Student: The target is a bacterial ArsC family reductase, with this sequence: MMTLYGIKNCDTVKAARQWLEQNTVEYRFHDLRSDGLTQELLLHWFEETDWKTLLNQRSTSWRQLDDGQKSDLSETKALHLMQAFPTLIKRPVLDTGSQIIIGFKAEDYQSRLS

The starting nanobody is: QVQLVESGGGLVQAGGSLRLSCAASGFTGSILLMGWYRQAPGKQRELVAAIFNPRLTNYADFVEGRFTISRGNAKNTVYLQMNSLSVEDTAVYYCATVLHLRRGVYEWYWGQGTQVTVSS

In silico complex, binder last:
């Protein structure tokens, strides 16, 4: 069972869900805001990829940090900020059971899931 | 000892407003972020709102624009302005903070909770 993590009103998350449904891929959706976001889950993703790779530097949330706050960022600080402010995380994250796929591109999903 | 002291809870009629306050004290580190959580009878504790700075906040979907979280100028105080309250908002509201105690060490601290009861 695959799990797609994201925020349900996000355009890239909606596109990923549409692709999965159109291609008859069985998955469950996990909303990072309403369904919870544990430190254990984030640490699992940090082990699968670098925390800096998960950081959504194009987000409005990221732009609300000043230069000092951005430069003082560490893995442990990022963990707590991402948990409290999930918009700081790149979306979607697809957990296939064997790997995680960050973001959505149809060609990427096609090559990895088919 | 770290203390989070909540105030402002109570009984209010549906459609009414309450302002919750929480002050953190007794710590030697710094505050990374503050927030409000709630727990209704028979339910799990859930996020209501969190704040890092005035421009970086997070609200649960059920808030629907009715609540506003803010931090005081001293940065050790957090407020929750709750408007247009309904019976579904009845719960114990908990103040929470993440303290940066020392390099690489962050810990959650919780208040004792304040009861909010909304009557129809």
């Amino acid at each position: 069972m695959m799990t797609l993590y994201g925020i349900k009103n996000c355009d890239t998350v909606k596109a990923a869900r549409q692709w999965l449904e159109q291609n008859t891929v069985e998955y469950r959706f996990h909303d990072l805001r309403s369904d919870g976001l544990t430190q254990e889950l984030l640490l699992h993703w940090f082990e699968e990829t670098d925390w800096k790779t998960l950081l959504n530097q194009r987000s409005t949330s990221w732009r609300q940090l000043d230069d000092g706050q951005k430069s003082d960022l560490s893995e442990t600080k990022a963990l707590h900020l991402m948990q409290a402010f999930p918009t700081l995380i790149k979306r979607p994250v697809l957990d296939t059971g064997s790997q995680i796929i960050i973001g959505f591109k149809a060609e990427d999903y096609q090559s990895r899931l088919s | 000892q770290v203390q989070l002291v909540e105030s402002g809870g109570g009984l209010v009629q549906a459609g009414g407003s309450l302002r919750l306050s929480c002050a953190a004290s007794g710590f030697t580190g710094s505050i990374l972020l503050m927030g409000w959580y709630r727990q209704a009878p028979g339910k799990q504790r859930e996020l209501v709102a969190a704040i890092f700075n005035p421009r970086l906040t997070n609200y649960a979907d059920f808030v629907e624009g009715r609540f506003t979280i803010s931090r005081g100028n001293a940065k050790n105080t957090v407020y929750l302005q709750m408007n247009s309250l309904s019976v579904e908002d009845t719960a114990v509201y908990y103040c929470a903070t993440v303290l940066h105690l020392r390099r690489g060490v962050y810990e959650w601290y919780w208040g004792q909770g304040t009861q909010v009861t909304v009557s129809s």

Tutor: Nothing here is measured; all structures and effects on binding are computed predictions.

Student: What does p.Asn53Asp do in the binder's CDR2?

Tutor: The design ranks lower than the start. Asn53 hydrogen-bonds to the backbone of target Gln64, whereas Asp53 only grazes target Gln69. Aspartate lacks the amide's hydrogen-bond donor, which may explain the loss. Asn53 stays.

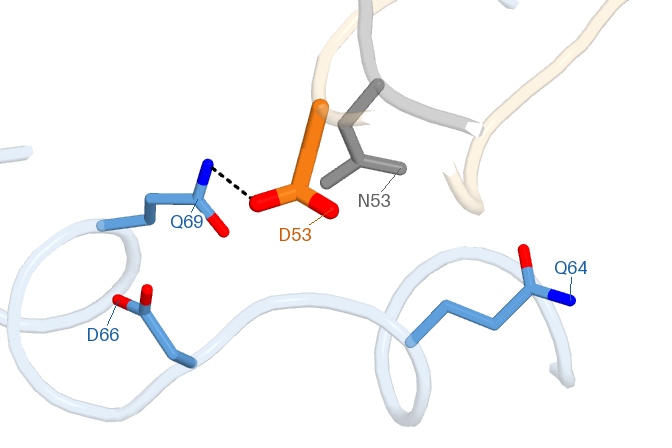
The binder swap p.Asn53Asp, with the old side chain in gray, the new one in orange, and target Gln64, Asp66 and Gln69 in blue. In every panel, a dashed line is a polar contact in that particular model; the description keeps to bonds found in a majority of the models.

Student: And p.Asn58Tyr, further along CDR2?

Tutor: It ranks far lower. Asn58 hydrogen-bonds to the backbone of target Ala84 and rests against target Phe85. With tyrosine, the binder has no reliable placement, perhaps because the ring cannot fit so close to the target backbone.

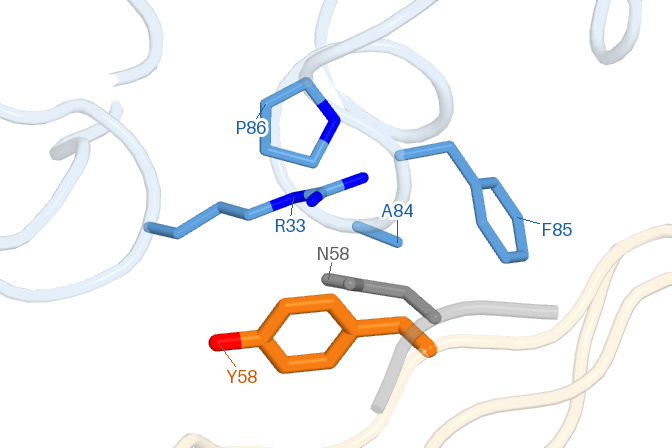
The swap p.Asn58Tyr beside target Arg33, Ala84, Phe85 and Pro86.

Student: How does p.Leu33Ala in CDR1 fare?

Tutor: This design also ranks far lower. Leu33 lies against target Ala84 and Phe85, and the alanine variant yields no trustworthy complex. A methyl group is probably too short to cover that hydrophobic patch.

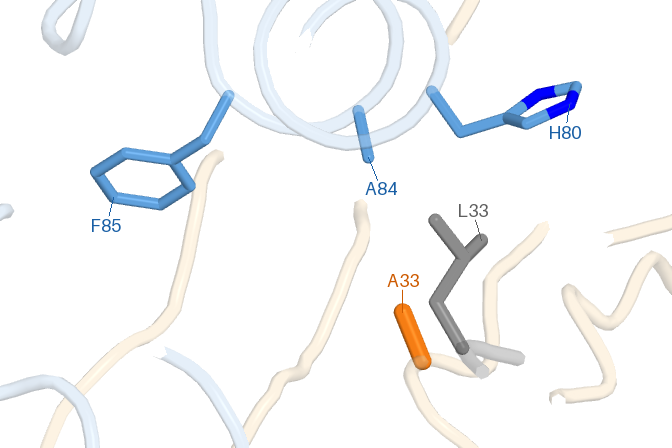
The swap p.Leu33Ala with target His80, Ala84 and Phe85.

Student: What about p.Arg55Tyr in CDR2?

Tutor: The ranking hardly moves. Either side chain leans on target Gln64, although with tyrosine, binder Asn53 loses its hydrogen bond to that residue's backbone. The positive charge appears dispensable, but the start remains the best design so far.

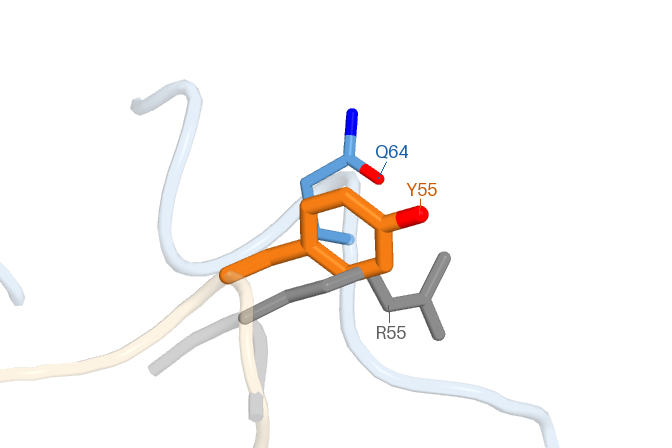
The swap p.Arg55Tyr next to target Gln64.

Student: What happens with p.Trp108His in CDR3?

Tutor: It ranks higher and becomes the best design so far. Trp108 only brushes target Gln39, His80 and Gln83, and His108 makes no consistent contact. The contacts don't explain the gain, though a bulky ring with so little to rest on may be a liability. His108 is carried forward.

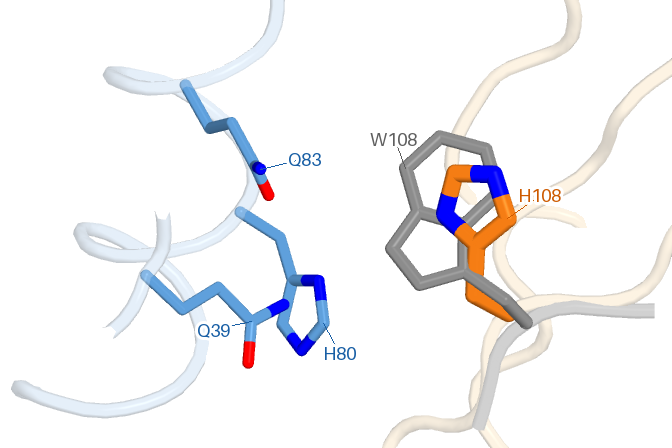
The swap p.Trp108His with target Gln39, His80 and Gln83.

Student: On that background, what does p.Tyr106Glu do?

Tutor: It ranks about level. In CDR3, Tyr106 lies along the target helix bearing Thr76, Lys77 and His80. Glutamate keeps those contacts and hydrogen-bonds to Thr76, and its charge may suit Lys77. Elsewhere, binder Leu33 reaches target Leu81, binder His100 meets target Lys77, and binder Asn58 hydrogen-bonds to target Arg33. These additions bring no clear advantage, so Tyr106 stays.

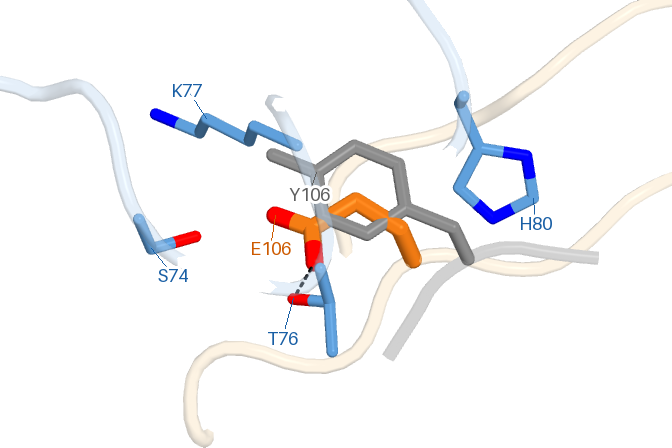
The swap p.Tyr106Glu beside target Ser74, Thr76, Lys77 and His80.

Student: And p.Leu56Gln in CDR2?

Tutor: That ranks far lower. Leu56 nestles among target Ser61, Gln64 and Phe85, while the glutamine variant cannot be placed with confidence. Burying a polar amide there probably costs its bonds to water without supplying good replacements.

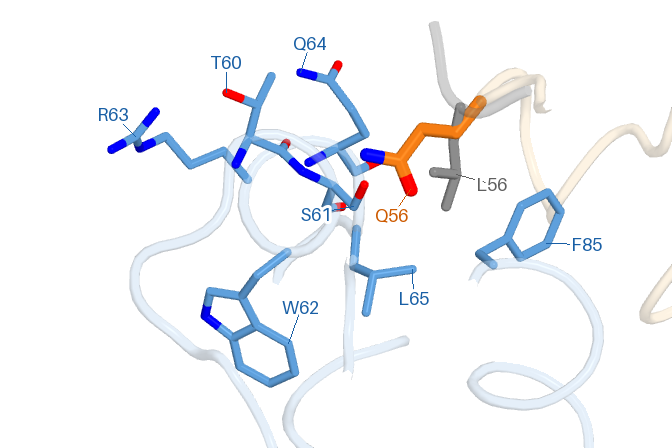
The p.Leu56Gln variant laid onto the earlier design's pose, with target residues including Ser61, Gln64, Leu65 and Phe85.

Student: How does p.Tyr106Asn compare with the best design so far?

Tutor: It ranks far lower. Tyrosine's contacts with target Thr76, Lys77 and His80 dwindle to a faint touch on His80. Binder Leu32 also loses target Leu81, although binder Asn58 gains a hydrogen bond to target Arg33. Since glutamate is tolerated, the need seems to be reach rather than a ring, and asparagine may be too short.

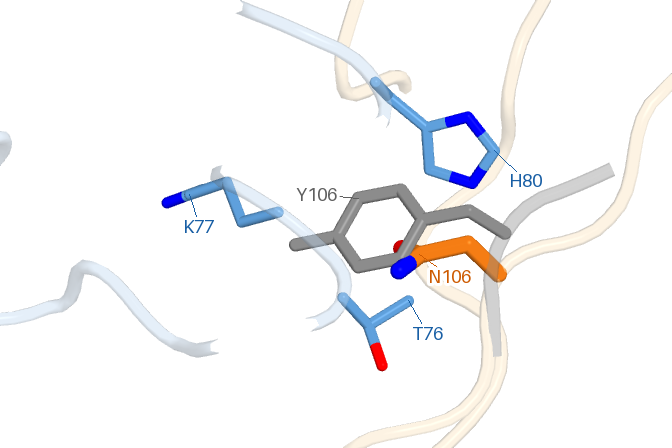
The swap p.Tyr106Asn with target Thr76, Lys77 and His80.

Student: What comes of p.Phe52Gln in CDR2?

Tutor: The design ranks higher. Phe52 contacts target Leu65, Gln69, Leu81 and Phe85. Glutamine keeps only Leu65 and Phe85, but its neighbours gain: binder Asn53 hydrogen-bonds to target Asp66, the backbone of binder Arg55 bonds to target Gln64, and binder Leu56 reaches target Leu65. Removing the ring may let CDR2 settle more closely. Gln52 joins His108 in the best design so far.

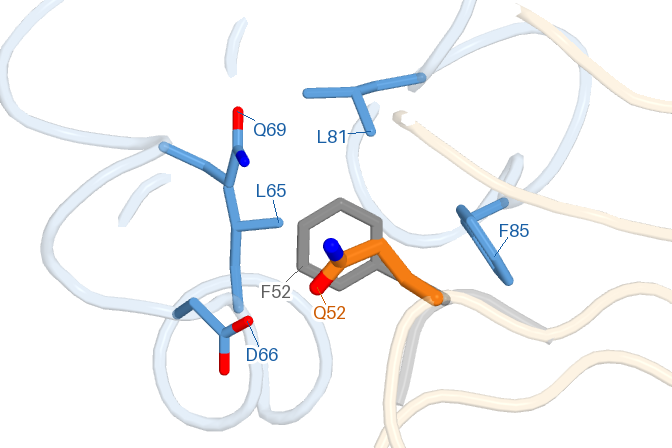
The swap p.Phe52Gln among target Leu65, Asp66, Gln69, Leu81 and Phe85.

Student: What about p.Leu32Tyr in CDR1?

Tutor: It ranks far lower. Leu32 sits against target Lys77 and Leu81, and tyrosine keeps both while adding target Gln69. Binder Leu33 gains target His80, and the backbone of binder Tyr59 bonds to target Arg33, but binder Asn53 loses its hydrogen bond to target Asp66. The larger ring may shift the binder unfavorably, though the contacts don't fully explain so large a drop.

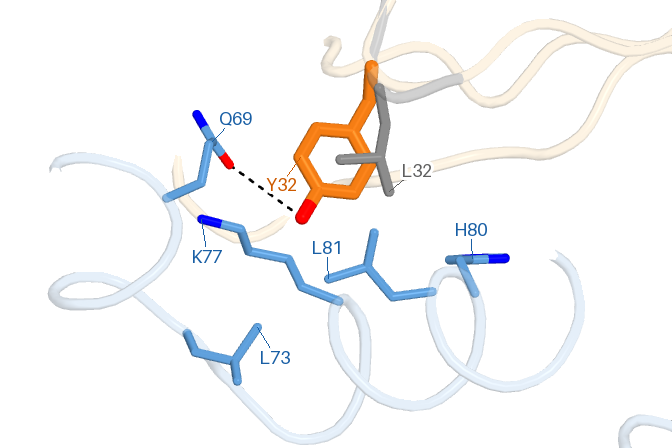
The swap p.Leu32Tyr with target Gln69, Leu73, Lys77, His80 and Leu81.

Student: And p.Gln52Ala?

Tutor: The ranking is essentially unchanged. Alanine keeps target Phe85, loses target Leu65 and makes a backbone hydrogen bond to target Gln69. Binder Asn53 switches its hydrogen bond from target Asp66 to Gln69. This suggests that the earlier gain owes more to removing phenylalanine than to adding an amide. Gln52 is retained.

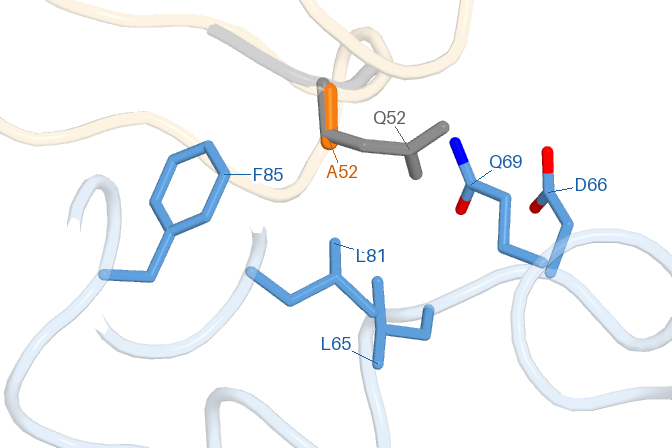
The swap p.Gln52Ala among target Leu65, Asp66, Gln69, Leu81 and Phe85.

Student: What does p.Asn53Asp do with Gln52 beside it?

Tutor: Again it ranks lower. Asn53 now hydrogen-bonds to both target Asp66 and the backbone of target Gln64, whereas aspartate scarcely meets Asp66. The backbone bond from binder Arg55 to target Gln64 goes, as does the contact of binder Leu56 with target Leu65. A missing donor fits both results for this swap, and repulsion from Asp66 may contribute.

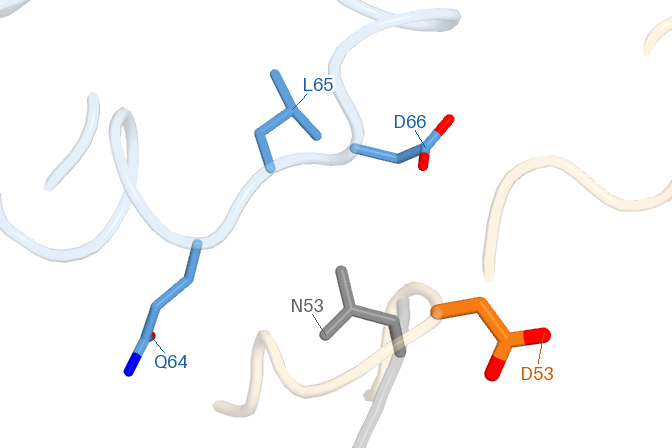
The swap p.Asn53Asp beside target Gln64, Leu65 and Asp66.

Student: How about p.Gly104Leu in CDR3?

Tutor: It ranks about the same. Glycine skims target Thr76, and leucine only skims target Ser74 and Thr76. The added side chain seems to find little to bury against on this polar surface, so Gly104 stays.

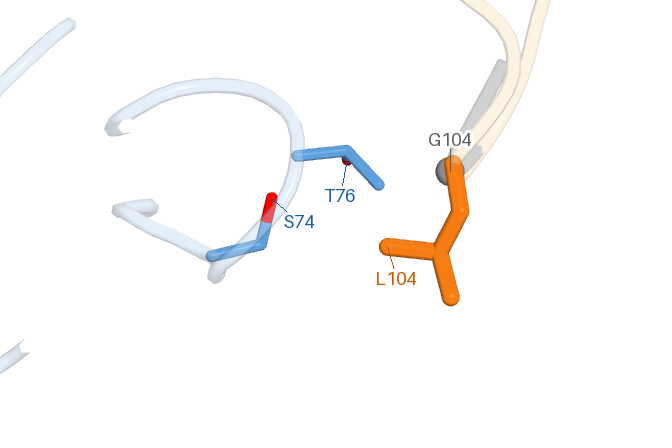
The swap p.Gly104Leu near target Ser74 and Thr76.

Student: And p.Leu56Gln on the present background?

Tutor: Once more, the design ranks far lower. Leu56 now touches target Leu65 as well as Ser61, Gln64 and Phe85, and glutamine leaves the binder's position uncertain. The same result on both backgrounds suggests that this site needs a nonpolar side chain.

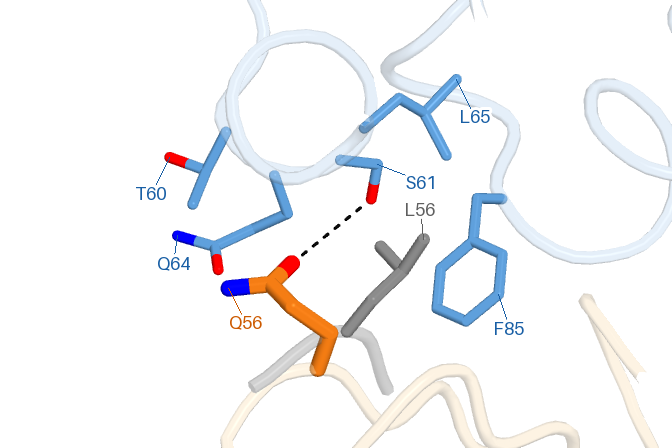
The swap p.Leu56Gln with target Thr60, Ser61, Gln64, Leu65 and Phe85.

Student: What does p.His108Gln do?

Tutor: It ranks higher, giving a new best design so far. Histidine has no stable contact, and glutamine only grazes target Gln39 and His80. Elsewhere, binder Leu33 gains target Leu81, binder Ala50 gains target Ala84, and binder Gln52 hydrogen-bonds to the backbone of target Asp66, while binder Arg55 loses its backbone bond to target Gln64. The benefit looks indirect: going from tryptophan to histidine to glutamine may let the other loops seat better.

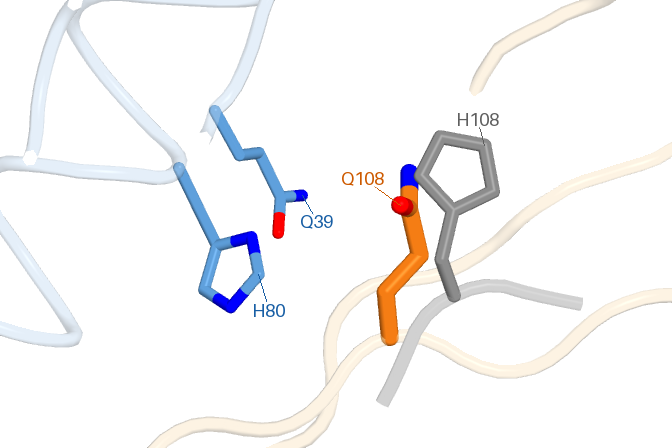
The swap p.His108Gln near target Gln39 and His80.

Student: And p.Leu33Ile?

Tutor: The two designs rank about equally. Isoleucine keeps leucine's contacts with target Leu81, Ala84 and Phe85 and adds target His80, but binder Ala50 loses target Ala84 and binder Tyr106 no longer rests on target Thr76. Given the alanine result, hydrophobic bulk seems to matter more than branching. Leu33 stays.

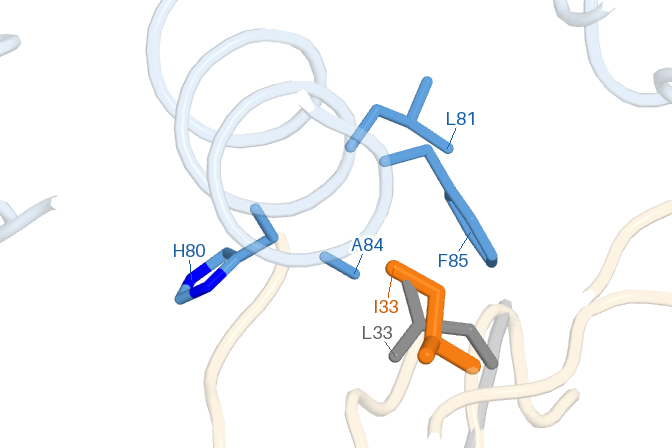
The swap p.Leu33Ile with target His80, Leu81, Ala84 and Phe85.

Student: Which design is best overall?

Tutor: The one carrying p.Phe52Gln+p.Trp108Gln. It ranks far higher than the start, and its interface is predicted with confidence. Its sequence is: QVQLVESGGGLVQAGGSLRLSCAASGFTGSILLMGWYRQAPGKQRELVAAIQNPRLTNYADFVEGRFTISRGNAKNTVYLQMNSLSVEDTAVYYCATVLHLRRGVYEQYWGQGTQVTVSS

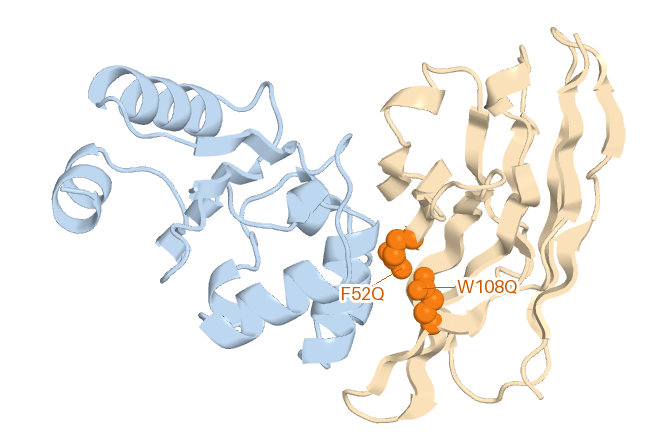
The whole final complex, with the target in pale blue, the binder in pale orange, and the changed side chains Gln52 and Gln108 as orange spheres.

Student: So what does this target want from a binder?

Tutor: The predictions favor aliphatic side chains over the target patch formed by Leu65, Leu81, Ala84 and Phe85: leucine at binder positions 32 and 56, and leucine or isoleucine at 33. Around that core, they favor small amides, with binder Asn53 bonding to target Asp66 and the Gln64 backbone, and binder Asn58 to target Arg33 and the Ala84 backbone. Binder Asp61 forms a salt bridge with target Arg33, though no swap tests it.

Binder position 106 appears to need enough length to reach the target helix around Thr76 and His80, which tyrosine or glutamate supplies. Less bulk is favored at binder position 52, where glutamine or alanine serves, and at 108, where glutamine does best. For predicted binding, the things to avoid in the binder are tyrosine at 32 or 58, alanine at 33, aspartate at 53, glutamine at 56, asparagine at 106, and large aromatic rings at 52 and 108.